User: The target is an iron-only hydrogenase system regulator from an Actinomycetota bacterium, possibly just one domain of it.

Target sequence: MTSKSHLTARALVLASGPDNPAAAEVVSKTLSQFVYELIELQRIDLGGRTIIALLIAHDPAHFEAIRLDLEKMGPETNLDIAILEIED

Starting 75-residue minibinder: SEKEFARRIMRILLKLLRRLRRYMRRNPKYDESAHRIYEDLQEALDELLRESGLYEEYEEIERELEEEERREAQQ

Computed backbone of the complex, before any changes:
Amino acid sequence: MTSKSHLTARALVLASGPDNPAAAEVVSKTLSQFVYELIELQRIDLGGRTIIALLIAHDPAHFEAIRLDLEKMGPETNLDIAILEIED
Amino acid sequence: SEKEFARRIMRILLKLLRRLRRYMRRNPKYDESAHRIYEDLQEALDELLRESGLYEEYEEIERELEEEERREAQQ
Repeated sequence: MTSKSHLTARALVLASGPDNPAAAEVVSKTLSQFVYELIELQRIDLGGRTIIALLIAHDPAHFEAIRLDLEKMGPETNLDIAILEIED
Repeated sequence: SEKEFARRIMRILLKLLRRLRRYMRRNPKYDESAHRIYEDLQEALDELLRESGLYEEYEEIERELEEEERREAQQ
């Protein structure tokens, strides 16, 4: 009960790289280390590149840890990755 | 329809570009990955416009998003 009630922040996770059918799975696997809720997932394949946008709800205290884990994953998977806090 | 689908993708791309632009302006430290994603989104939008020819829809969406951002700035 309390874990979901702490998902009070929203973030947009963006990833881009050469055509990569597993890109969304790779990002999701990294996020699975944290309690979060996936609100929306968009995938755009154009011009030989894959662009992934994930809108998530997360614990505000976890933001920097999520950001650092995503930053580490990017070079390992040939993805450019950014996470943007969504302010209401 | 094909037109409606292209419009939806176009709106998604434009919203992402606007959010990334704000992010990069707010963060003085250069984020190379964010910049490359921005370039990829621009290229995707340009390709969609060339393939679809939906320039009136593009202008309409830009006006809608500009108005939305103006409302948010007043809060």

What is the site like?

Reply: It is mostly a face of beta strands, where the target's nonpolar L12, L14, I44, L46, I51 and L84 accompany polar S16, R49 and D80. Two binder helices lie against it. All structures and binding effects here are computed predictions, not measurements.

User: In the binder's first helix, I12 touches target Q42 and R26 forms a salt bridge with target E87. What does I12->P/R26->K do?

Reply: It comes out behind in the prediction. P12 still meets Q42, but K26 has no steady partner. Proline may distort the helix, though the lost bridge could also matter.

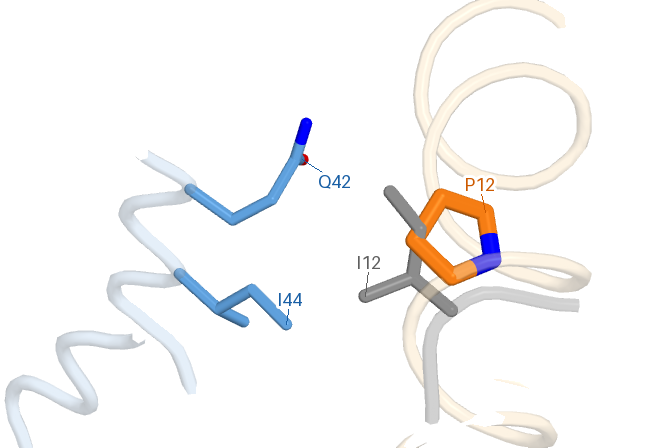
I12->P near target Q42 and I44, with the old side chain gray, the new one orange and target residues blue. Only one of the repeated predictions is pictured each time, with dashes for its possible hydrogen bonds; the text follows the consensus of the predictions, so the two can differ.

User: Binder L13 rests against target I44. What about L13->F?

Reply: The prediction puts it behind. F13 touches the same residue, so the contacts leave the drop unexplained.

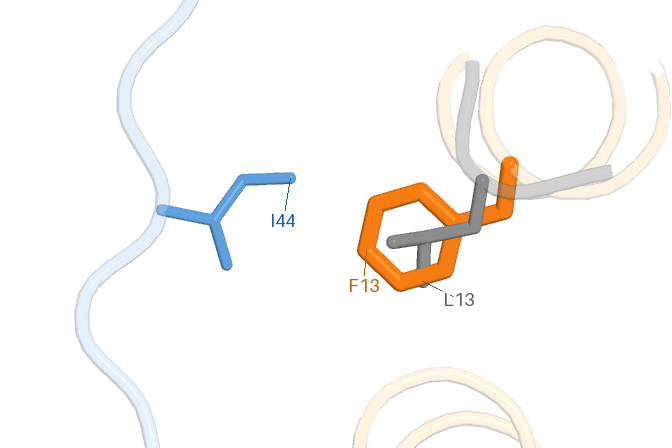
L13->F beside target I44.

User: Binder L16 contacts target L12, L14 and A53, while R19 lies against target I86. And L16->P/R19->S?

Reply: This variant falls far behind, with no reliable binding arrangement predicted. A mid-helix proline is a plausible cause, but serine also gives up arginine's reach.

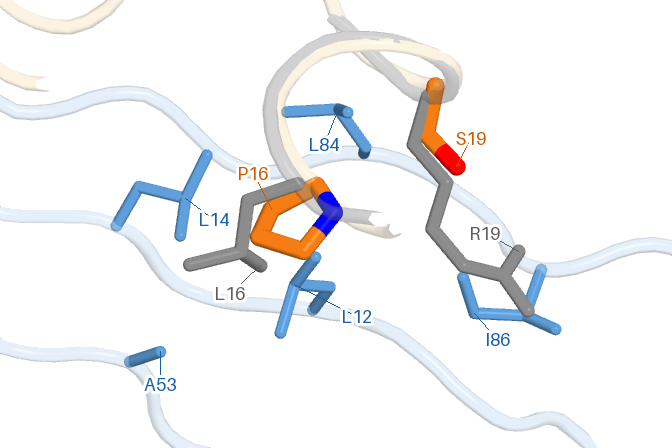
L16->P/R19->S laid onto the parent's pose, with target L12, L14, A53, L84 and I86.

User: What about L16->I alone, against those same target residues?

Reply: It comes out behind. I16 keeps L14 and A53 but loses the target's L12, suggesting that branching nearer the backbone fits less well.

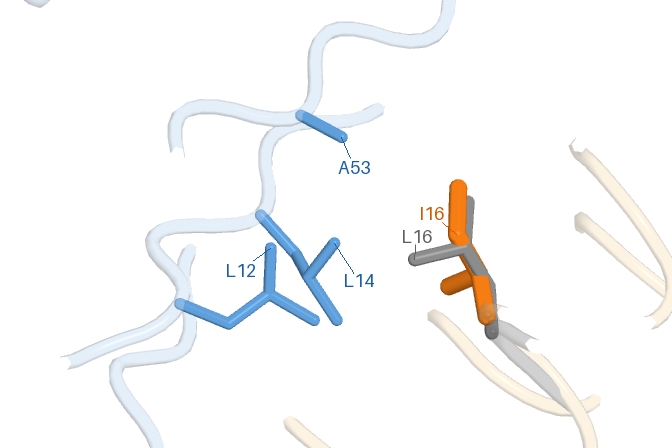
L16->I with target L12, L14 and A53.

User: In the second helix, D40 hydrogen-bonds to target S16, pairs with target R49 and sits near target D80. How does D40->N fare?

Reply: It comes out ahead in the prediction and becomes the parent sequence. N40 keeps the hydrogen bond and rests against R49, which now forms a salt bridge with binder E43, although binder L16 loses target L12. The neutral amide probably helps by removing repulsion from D80.

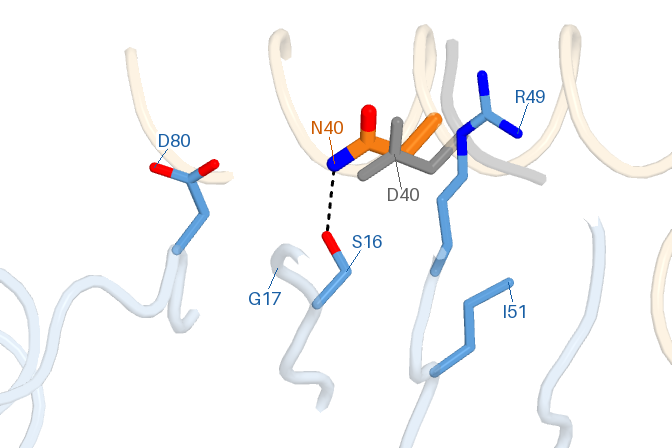
D40->N among target S16, R49 and D80.

User: Binder R19 touches target I86, L20 touches target L14 and L84, and A44 touches target L46. What happens with R19->L/L20->Y/A44->W?

Reply: The variant lands far behind, and its placement is uncertain. Two added aromatic rings may crowd the interface, but no single substitution can be blamed from this result.

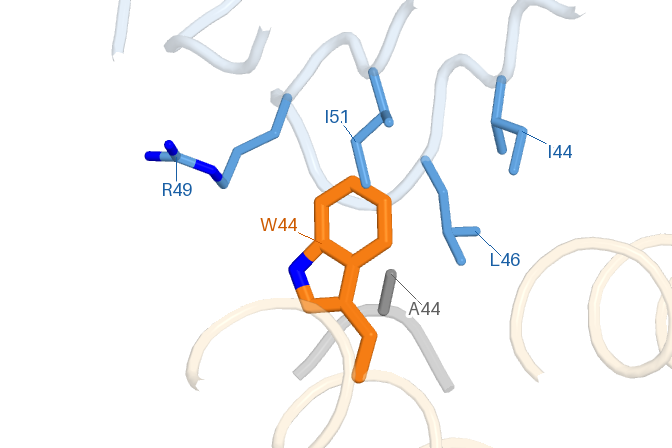
A44->W with target I44, L46, R49 and I51.

User: Binder L41 sits against target I51. What does L41->H do?

Reply: The prediction leaves it far behind, without a dependable pose. A polar ring probably suits this nonpolar contact poorly.

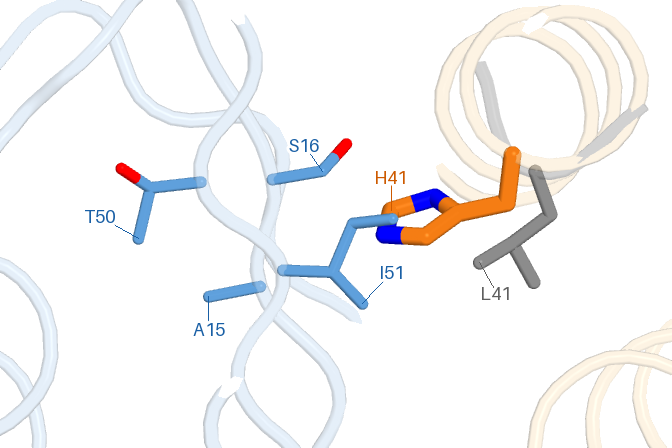
L41->H laid onto the parent's pose, near target S16 and I51.

User: Binder I12 now touches target I44, and R36 forms a salt bridge with target D80. And I12->P/R36->H?

Reply: Far behind, with no clear docking arrangement. Proline may disturb the first helix, while the shorter, mostly neutral histidine is unlikely to replace the bridge.

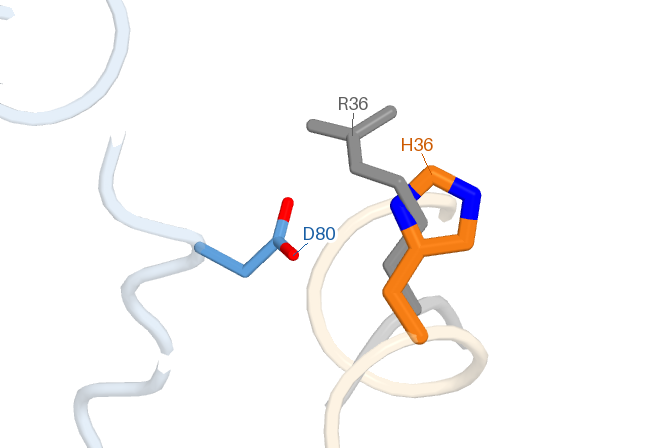
R36->H beside target D80.

User: Binder S33 also contacts target D80. What about S33->A?

Reply: It comes out about level, so the parent sequence stays. A33 only grazes the target's D80 and I81, suggesting that the hydroxyl contributes little.

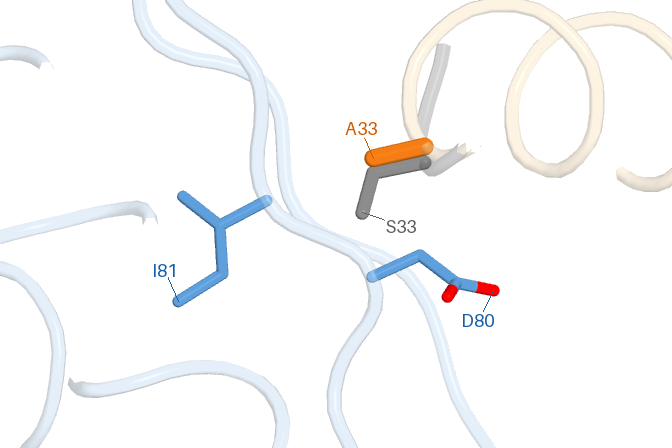
S33->A with target D80 and I81.

User: What about A44->W by itself, where alanine meets target L46?

Reply: That variant finishes far behind in the prediction. W44 reaches the target's I44, R49, T50 and I51 instead of L46. Despite the wider contact, the ring is probably too bulky to let the helix sit well.

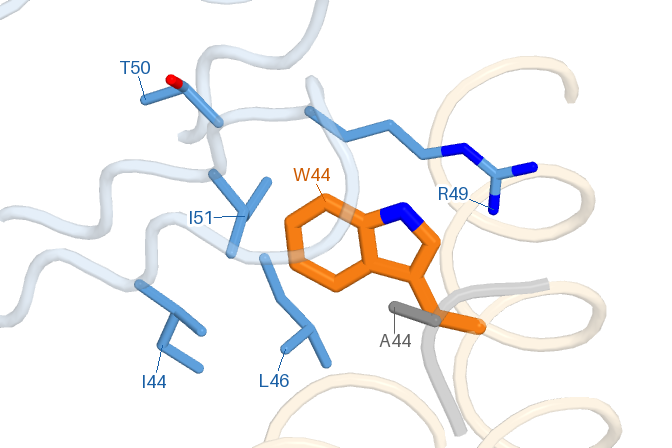
A44->W among target I44, L46, R49, T50 and I51.

User: Binder L20 meets target L14 and L84, and E43 pairs with target R49. How does L20->F/E43->I do?

Reply: It drops far behind and has no trustworthy pose. Crowding at position 20, loss of the charge pair, or both could be responsible.

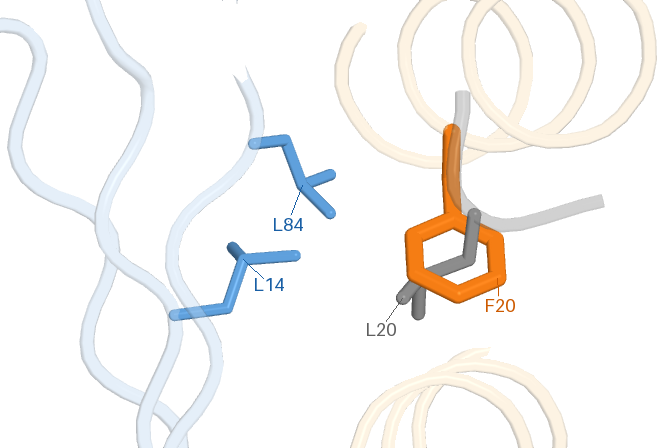
L20->F with target L14 and L84.

User: Take L20->F/I37->T/L41->F. Besides L20's contacts, I37 touches target L14, D80, I81 and A82, and L41 touches target I51.

Reply: The prediction places this far behind, with the binding arrangement unresolved. Threonine removes nonpolar surface while the phenylalanines add bulk, which together may spoil the fit.

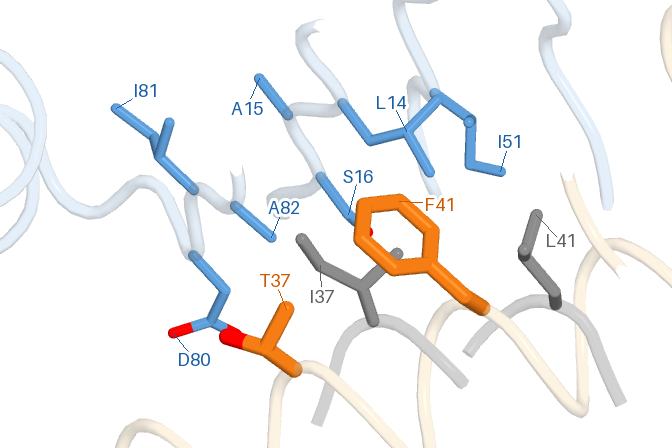
I37->T/L41->F with target L14, I51, D80, I81 and A82.

User: Binder Y23 lies against target L84, and S33 against target D80. What of Y23->H/S33->A?

Reply: This pair comes out ahead and is carried forward as the parent sequence. H23 keeps L84, A33 skims D80 and I81, and binder A44 gains target R49. Since S33->A alone was level, histidine probably drives the gain, alone or together with alanine, though the contacts do not show why.

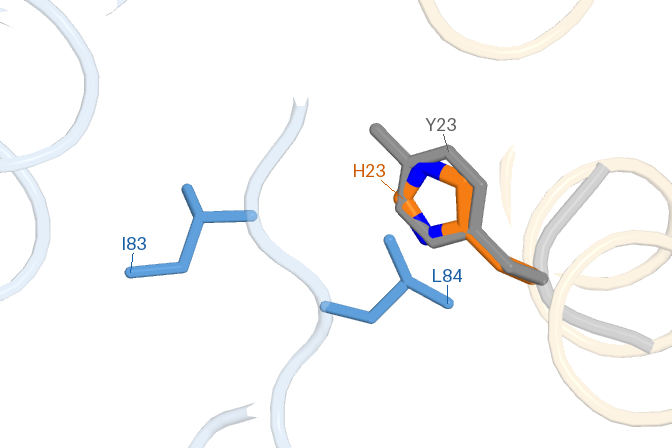
Y23->H near target I83 and L84.

User: Binder I9 touches target I44, I37 spans target L14 and D80 to A82, and L41 meets target I51. And I9->L/I37->M/L41->M?

Reply: Behind, in the prediction. L9 keeps I44, M37 adds the target's A15 and S16, and M41 adds its L14. However, binder N40 shifts its hydrogen bond from S16 to D80, and binder E47 loses a salt bridge with R49. The longer side chains may unsettle these polar contacts.

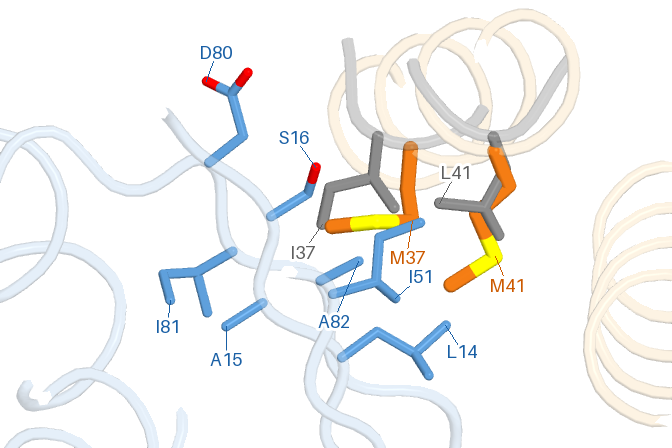
I37->M/L41->M with target L14, A15, S16, I51 and D80.

User: With L41 still against target I51, what does L41->H do in this parent sequence?

Reply: Again it comes out far behind with no reliable placement, supporting a preference for a nonpolar side chain here.

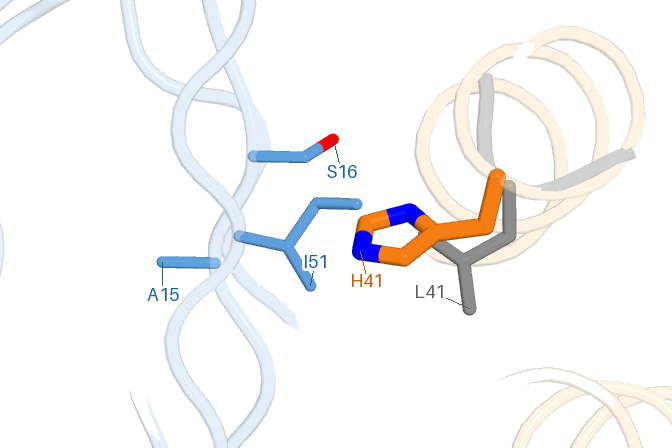
L41->H laid onto the parent's pose, near target A15, S16 and I51.

User: Binder R8 has no steady target partner, and A33 brushes target D80 and I81. What about R8->L/A33->M?

Reply: The prediction has it far behind. L8 still lacks a partner, M33 presses against D80, and binder A44 loses R49. Methionine may be too large beside that acid, or an exposed leucine may be unfavorable.

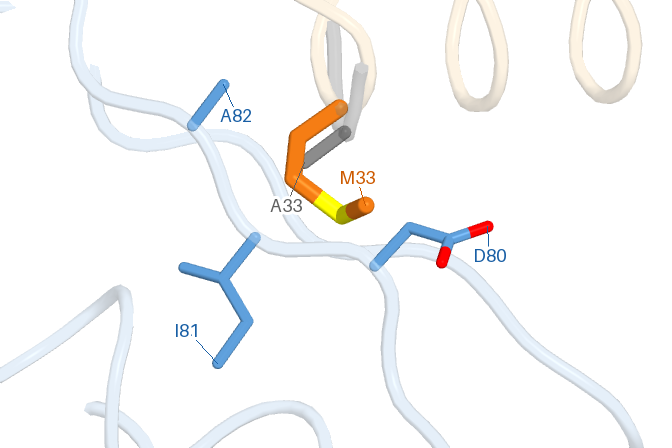
A33->M with target D80, I81 and A82.

User: How does R36->Q alone fare, where arginine pairs with target D80?

Reply: It comes out behind. Q36 still touches D80 but cannot form the salt bridge, so the positive charge appears useful.

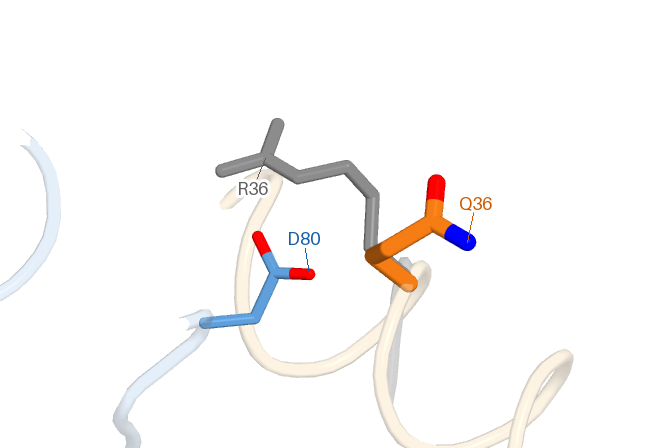
R36->Q beside target D80.

User: Binder L20 contacts target L14 and L84, R26 pairs with target E87, and A34 grazes target A82. What does L20->T/R26->Q/A34->L do?

Reply: It moves ahead in the prediction and becomes the parent sequence. T20 only brushes its old partners, Q26 has none, and L34 rests on A82 and L84. Elsewhere, binder I12 gains Q42 and N40 settles against S16, while L16 loses L14 and A44 loses R49. Leucine may fill space that threonine frees, but the substitutions' individual effects are unknown.

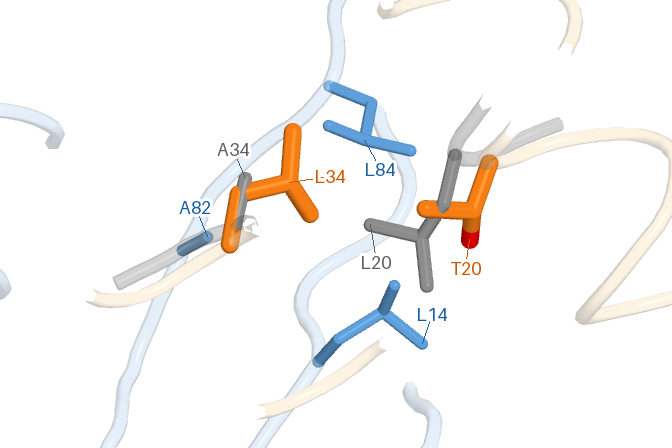
L20->T/A34->L with target L14, A82 and L84.

User: Binder E47 lies against target L46. And E47->L?

Reply: The two come out about even, and the parent sequence stays. L47 also touches L46, so a more hydrophobic side chain brings no evident benefit.

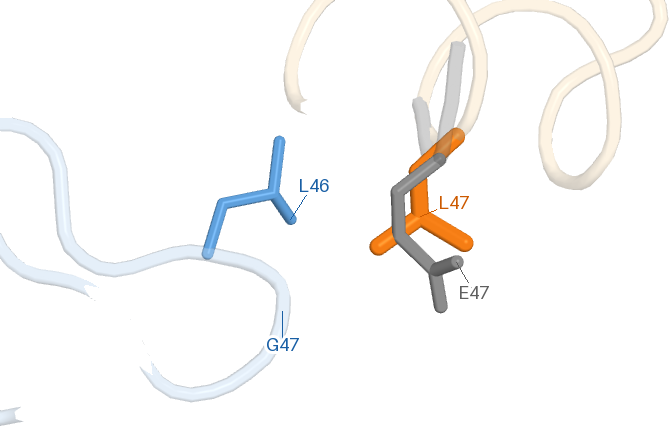
E47->L near target L46 and G47.

User: Which design is best overall?

Reply: The one carrying L20->T/Y23->H/R26->Q/S33->A/A34->L/D40->N. It comes out far ahead of the start in the prediction, with a confidently modelled interface.

Final sequence: SEKEFARRIMRILLKLLRRTRRHMRQNPKYDEALHRIYENLQEALDELLRESGLYEEYEEIERELEEEERREAQQ

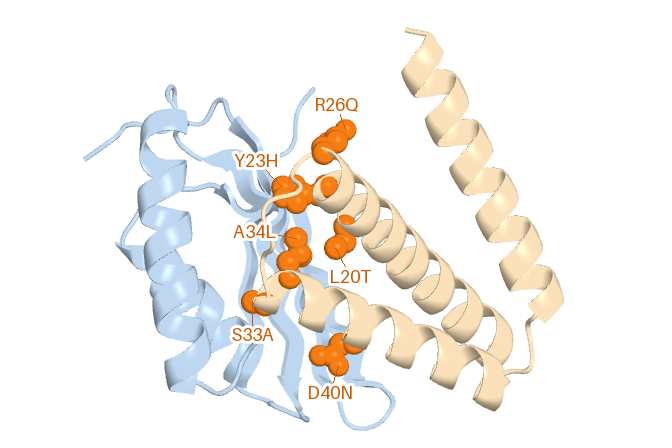
The final complex, with the target pale blue, the binder pale orange and side chains that differ from the start as orange spheres.

User: What does this target want from a binder?

Reply: The predictions favor medium-sized aliphatic side chains across its strands: binder I9, I12 and L13 on target I44, L16 on target L12 and A53, I37 on target L14 and I81, and L41 on target I51. Around target L84, they favor H23 and the combination of L34 with a small T20, while binder R19 lies along target L12 and I86.

For the polar patch, they favor neutral N40 hydrogen-bonding to target S16, positive R36 opposite target D80, and probably acidic E43 opposite target R49. The salt bridge to target E87 appears dispensable.

They argue against histidine at binder position 41, tryptophan at 44, and phenylalanine at 13. Helix prolines, aromatics at 20 and methionine at 33 also look risky, though they appear only alongside other substitutions. Fit seems to matter more than touching additional target residues.